Nanobody substitutions against a Rhizobium heme-binding protein

Target, a heme-binding protein from Rhizobium (possibly one domain of it): MSKTSIVREAFAISLETATRLVSAAIASEERQSIPMSVVVVDAAGQLVHASRMDGATLLSYEVAQRKAWTAAMTGFDTDGVRHFIESDAGSLRSMPHLPGFSVVSGGLPIIVDKRCVGAIGVSGGPAPIDLAVAKVALESL

Starting nanobody, numbered sequentially rather than by an antibody scheme: DVQLQASGGGSVQAGGSLRLSCVASQNIQSIFSMGWYRQVPGSQRERVALIRKDKIKYAGSVEGRFTISRDNAKNSIYLQMNNLKPEDSAVYYCRAIKDVIYWGQGTQVTVSS

Folding the sequences together gives this model.
């Protein structure tokens, strides 16, 4: 067992896969025809692909991006992050101040072979619908 | 963390039947969707069947021949595969979506002419 490398391998979601996820979210029946923003980021929280549907609020893009960023940075879905910070007063007071942070439902990490390769964030409808759309997008993988 | 244990694969002559089972380590009512995927060497995994509380979907190539079902008491899903064809030969994987995607170990299905 030797530690000899200055570098390590990291995997990031491909543009092709990110495009498929966004398309699946937009095409989903579970969206209930609500205009939404759908954002896919890599494991470093950087944008890979996104769509803001015509009629989606501009706030929905910002929120979708924050949901995706939060899921990528933590490796947990945004509901899981919310439950964690609600159970720890220091985290609850401090973590919402992180730039790009959101624990609103609808952010999911994308895990491949036990590695986070990115995350998806969906916003524009009620939180339960945003979440269902994000999960339906993952079904396309 | 969801663990998935798939079983029921094997060899069968064309026209035969097999039933695959997948047992989840958690209450499947807490899982958003489960499904069966298959993969032949050199190809990407493809969705065969998917089940949610309110929806079932099949790939066009298996519709009418395969039936997905769920038993909440046993935390299991099943794939009944009837009228099997050689092109159905593949490794079959169980998959669950909850907070992330979970995969089970594959089970080999081989259909002979």

All structures and binding outcomes here are a model's predictions, and none comes from an experiment.

Step 1. The binder takes K to Y at position 57 in CDR2 and D to S at position 99 in CDR3. It ranks higher than the start and becomes the working design. K57 has no stable contact, whereas Y57 hydrogen bonds to target E29. S99 rests against target D77 as D99 does, but without bringing two negative charges together. Either the new bond or the relieved repulsion could explain the gain, which comes despite binder I97 losing contact with target K135.

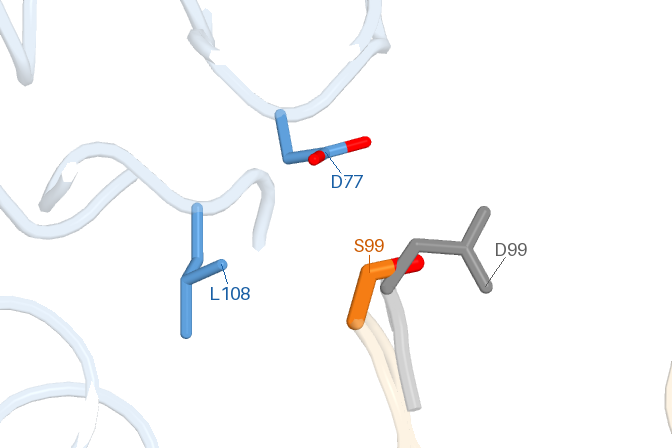
D to S at position 99 near target D77 and L108, with the old side chain gray, the new one orange and target residues blue. Each close-up shows one of several predicted models, with close polar atoms joined by dashes; a bond that most other predictions lack is treated as absent in the text.

Step 2. With R to H at position 52 and K to N at position 55, both in CDR2, the variant ranks far lower than the working design. Beforehand, R52 forms salt bridges with target E30 and E139, and K55 with target E29 and E30. The model cannot place the variant reliably, so its contacts are unknown. Shorter, largely neutral side chains are probably poor partners for these glutamates.

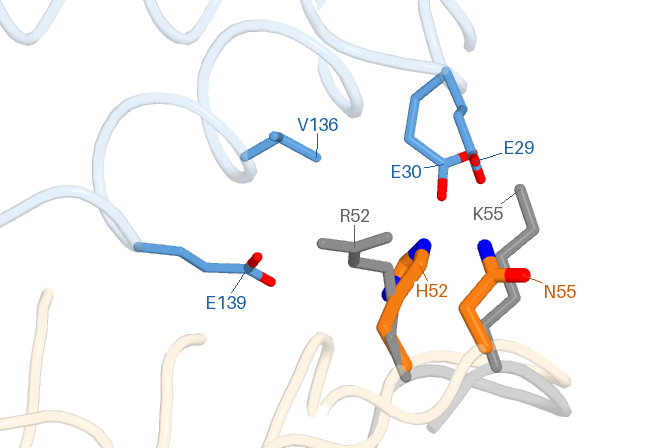
R to H at 52 and K to N at 55, overlaid on the earlier pose, with target E29, E30 and E139.

Step 3. CDR3 takes S to V at position 99 and V to D at position 100. The variant is far less likely to bind, by the model, and is dropped. In the working design, S99 touches target D77 and V100 lies against target P109 and I111. No dependable pose emerges after the substitutions. An aspartate beside those two nonpolar residues may be costly, though V99 could also contribute.

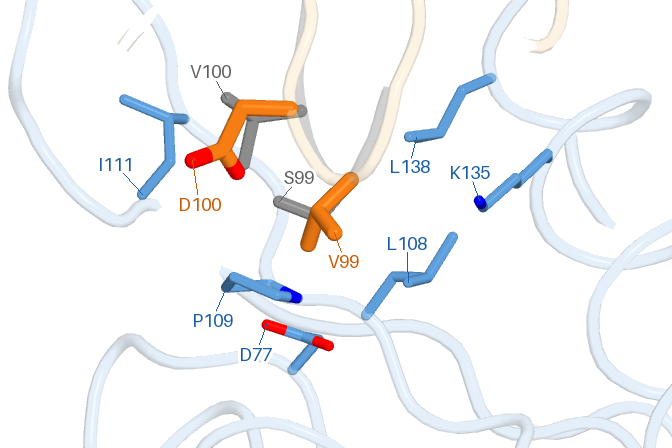
S to V at 99 and V to D at 100, overlaid on the earlier pose, with target D77, P109 and I111.

Step 4. The substitutions are I to P at position 97 and S to R at position 99, in CDR3. This variant ranks far lower and is set aside. I97 normally sits against target L138 and E139, and S99 against target D77, but the new residues cannot be located with confidence. Proline may distort the loop, and any attraction between arginine and D77 is not enough to rescue the pair.

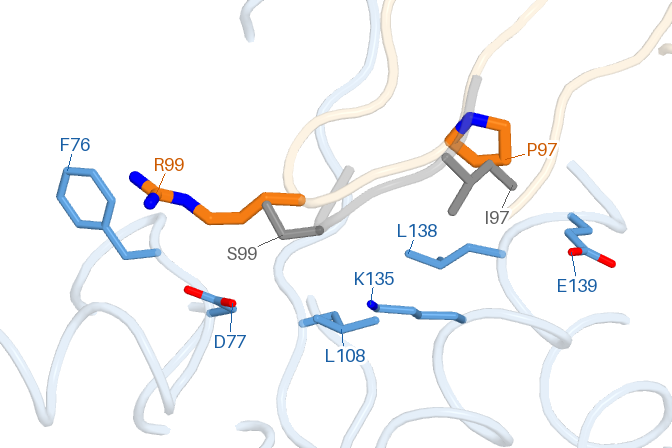
I to P at 97 and S to R at 99, with target D77, K135, L138 and E139.

Step 5. I to T at position 56 in CDR2 comes with R to M at position 95 in CDR3. The variant is predicted to bind more tightly, and both substitutions carry forward. Neither residue at 56 holds a target contact. R95 hydrogen bonds to the backbone of target E139 and L141, while M95 only grazes E139. Elsewhere, binder R52 gains contact with target V136, and binder I97 regains target K135. Better seating of these neighbours may outweigh the lost bonds, but contacts at the substituted positions do not explain the gain.

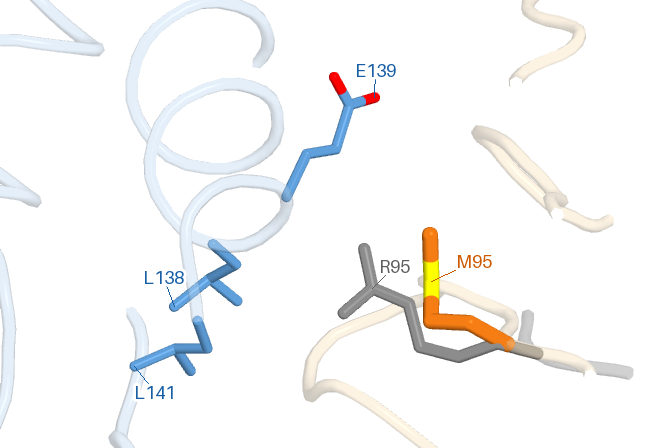
R to M at 95, with target L138, E139 and L141.

Step 6. With F to M at position 32 in CDR1 and S to N at position 99 in CDR3, the binder is predicted to bind more weakly, so the working design stands. M32 meets the same target helix residues as F32, namely A132, K135 and V136. N99 still touches target D77, and binder S33 adds packing against target E139. The contacts leave the decline unexplained, although a flexible methionine may fit the helix less well than a ring.

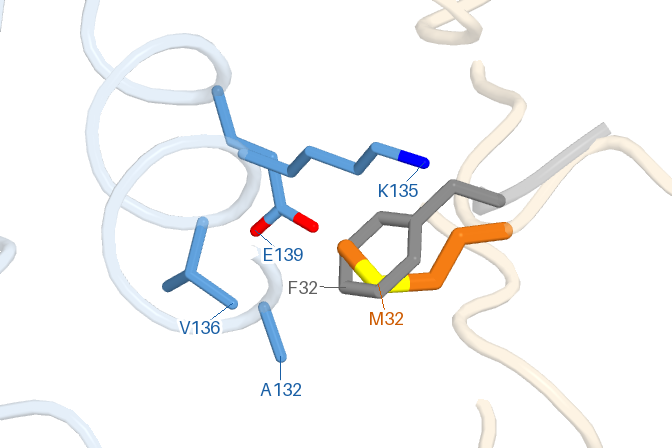
F to M at 32, with target A132, K135 and V136.

Step 7. S to G at position 33 in CDR1 is paired with K to S at position 98 in CDR3. The pair ranks far lower and is not kept. In the working design, S33 hydrogen bonds to target E139, and K98 bonds through its backbone to target K135. The variant's placement is uncertain. Serine at 98 could in principle keep a backbone bond, so the missing hydroxyl or added flexibility at 33 seems the likelier cause.

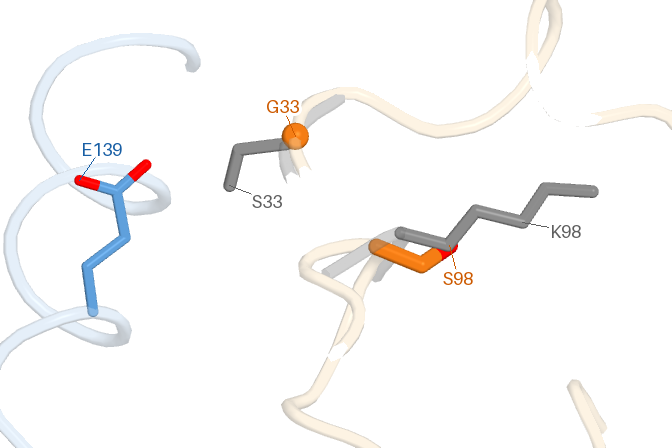
S to G at 33 and K to S at 98, overlaid on the earlier pose, with target E139.

Step 8. The binder takes R to Y at position 52 in CDR2 and I to V at position 101 in CDR3. By the model it is much less likely to bind, and neither substitution stays. R52 bridges target E30 and E139 and touches V136, while I101 rests on target L141. The variant has no trustworthy pose to compare. As in step 2, losing the positive charge at 52 is a plausible cause, though the shorter valine may matter too.

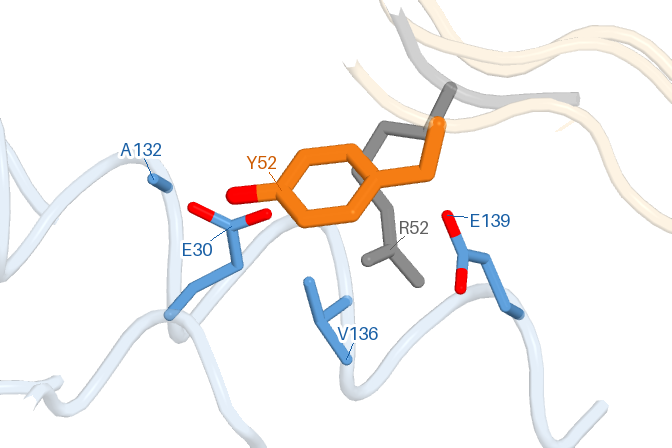
R to Y at 52, overlaid on the earlier pose, with target E30, V136 and E139.

Step 9. Y to F at position 57 in CDR2 accompanies S to G at position 99 in CDR3. The variant is predicted to bind far more weakly and is discarded. F57 lacks the hydroxyl that bonds to target E29, and G99 leaves target D77 and only brushes L108. Binder F32 loses target A132, binder R52 loses target V136, and the backbone bond from binder K98 to target K135 disappears. New packing of binder Y37 on target L141 and a hydrogen bond from binder Q44 to target R20 do not compensate. Such scattered changes suggest that the whole binder shifts.

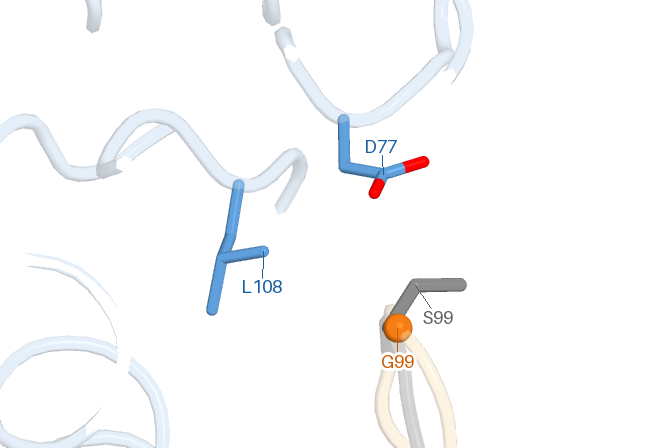
S to G at 99, with target D77 and L108.

Step 10. With I to F at position 31 in CDR1 and T to I at position 56 in CDR2, the variant ranks about the same, and the working design is unchanged. Neither position has a lasting target contact before or after. Restoring I56 at no evident cost hints that M95 matters more in step 5, though the accompanying F31 prevents a clean comparison.

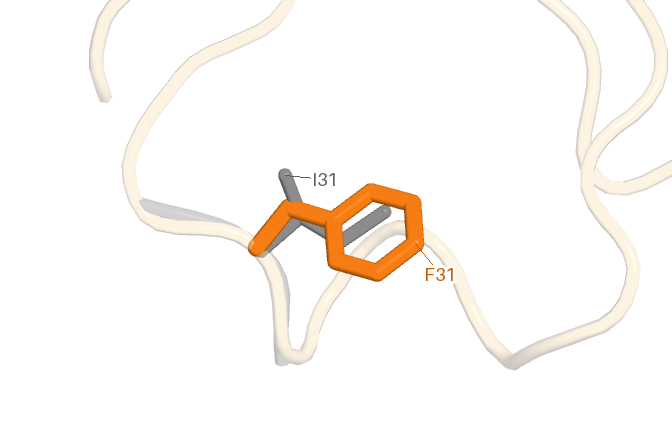
I to F at 31, with no target residue near enough to draw.

Step 11. CDR3 takes K to Y at position 98 and V to T at position 100. The variant is more likely to bind, by the model, and becomes the working design. Y98 preserves the backbone hydrogen bond to target K135. T100, similar in shape to valine, keeps the packing against target P109 and I111 and adds a hydrogen bond to the P109 backbone. That bond is a plausible source of the gain, but removing a positive charge near target K135 may also help.

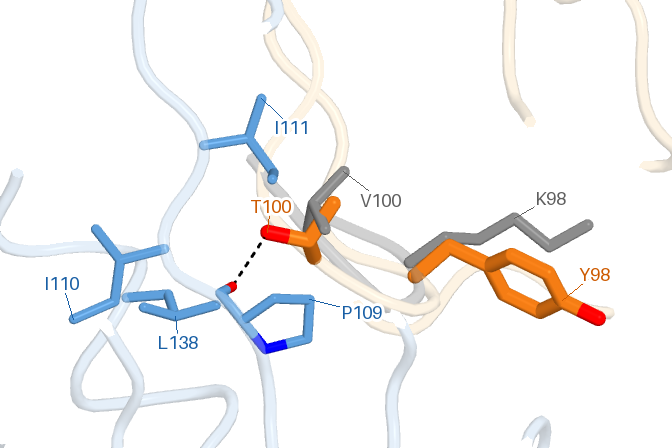
K to Y at 98 and V to T at 100, with target P109, I110, I111 and L138.

Step 12. The substitutions are F to Y at position 32 and S to I at position 33, in CDR1. They rank far lower and are dropped. F32 covers target A132, K135 and V136, and S33 bonds to target E139, whereas the variant finds no convincing position. An isoleucine side chain cannot make that bond and would probably crowd the glutamate.

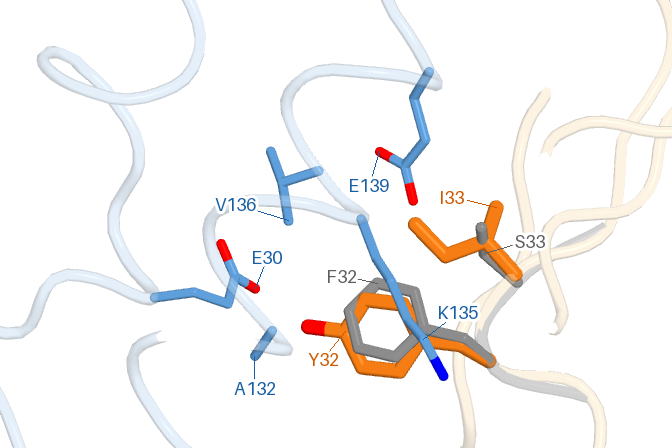
F to Y at 32 and S to I at 33, overlaid on the earlier pose, with target A132, K135, V136 and E139.

Step 13. F to Y at position 32 in CDR1 now comes with S to Y at position 99 in CDR3. The variant is predicted to bind more weakly and is not adopted. Y32 retains target A132, K135 and V136, and Y99 retains target D77, so the contacts offer no clear reason. Because Y32 can occupy the site here, I33 is the stronger suspect for the larger fall in step 12.

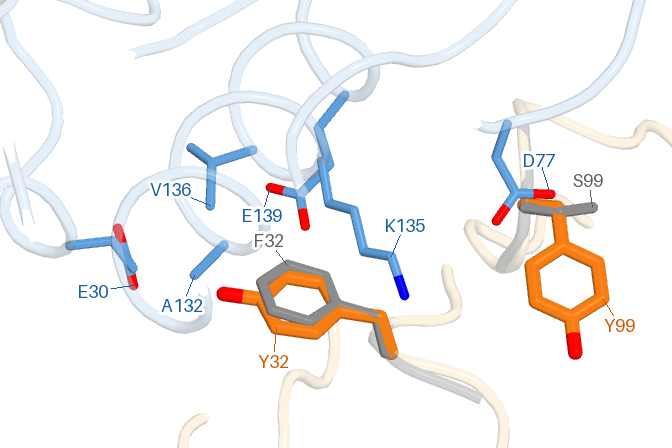
F to Y at 32 and S to Y at 99, with target D77, A132, K135 and V136.

Step 14. With S to Y at position 33 in CDR1 and L to Y at position 50 in CDR2, the variant is far less likely to bind, by the model, and the working design stays. Both original residues meet target E139, S33 by a hydrogen bond and L50 by packing. No reliable complex is predicted for the variant, perhaps because two large rings cannot fit around that glutamate.

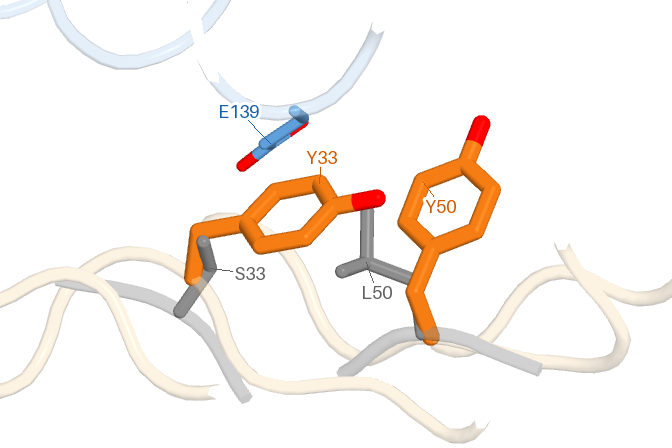
S to Y at 33 and L to Y at 50, overlaid on the earlier pose, with target E139.

Step 15. The binder takes F to Y at position 32 in CDR1 and R to H at position 52 in CDR2. It ranks far lower and is set aside. The working design has F32 on the target helix and R52 paired with target E30 and E139, while the variant's contacts cannot be assigned. Given the milder result with Y32 in step 13, losing the arginine's salt bridges probably accounts for much of the drop.

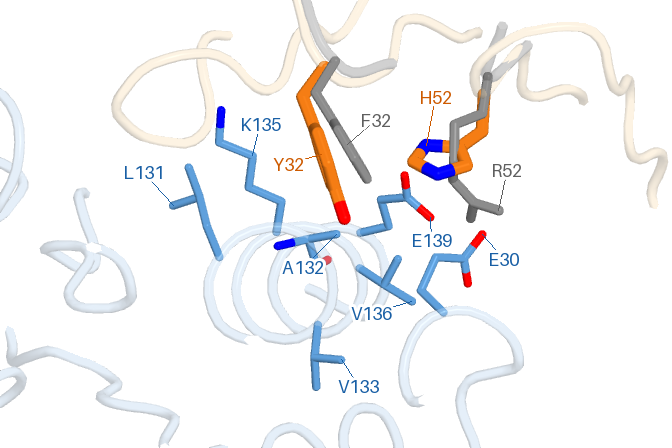
F to Y at 32 and R to H at 52, overlaid on the earlier pose, with target E30, A132, V136 and E139.

The best design overall is the one from step 11, which ranks far higher than the start and has a confidently predicted interface. It carries T56, Y57, M95, Y98, S99 and T100.

Final sequence: DVQLQASGGGSVQAGGSLRLSCVASQNIQSIFSMGWYRQVPGSQRERVALIRKDKTYYAGSVEGRFTISRDNAKNSIYLQMNNLKPEDSAVYYCMAIYSTIYWGQGTQVTVSS

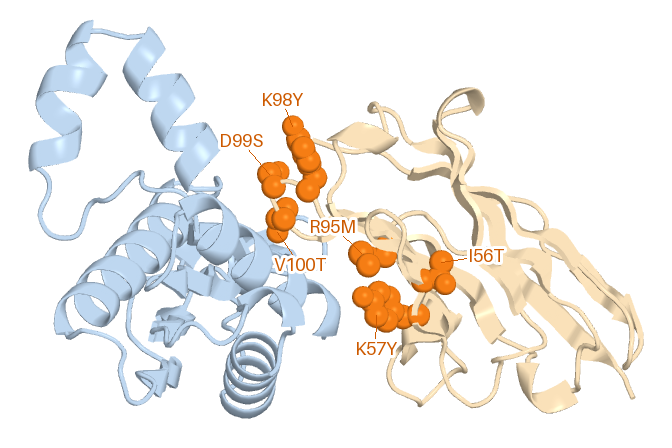
The whole final complex, with the target pale blue, the binder pale orange and side chains that differ from the start as orange spheres.

The predictions favor a binder that surrounds target E139, with salt bridges from R52 and framework R47, a hydrogen bond from a small S33, packing from L50, and a bond from framework Y37 to the glutamate's backbone. Positive side chains at binder 52 and 55 also pair with target E30 and E29, respectively. Binder Y57 is retained, though its bond to E29 is not among the final contacts. Nonpolar binder F32, I97 and I101 cover the target stretch from A132 to L141. In CDR3, the model favors a backbone bond from 98 to target K135, serine at 99 beside target D77, and threonine at 100 to both pack against and bond to target P109.

Since substitutions come in pairs, individual effects remain inferences. Within that limit, the predictions argue against replacing binder F32 or R52, against glycine or bulk at 33, against proline at 97, and against negative charge at 99 or 100.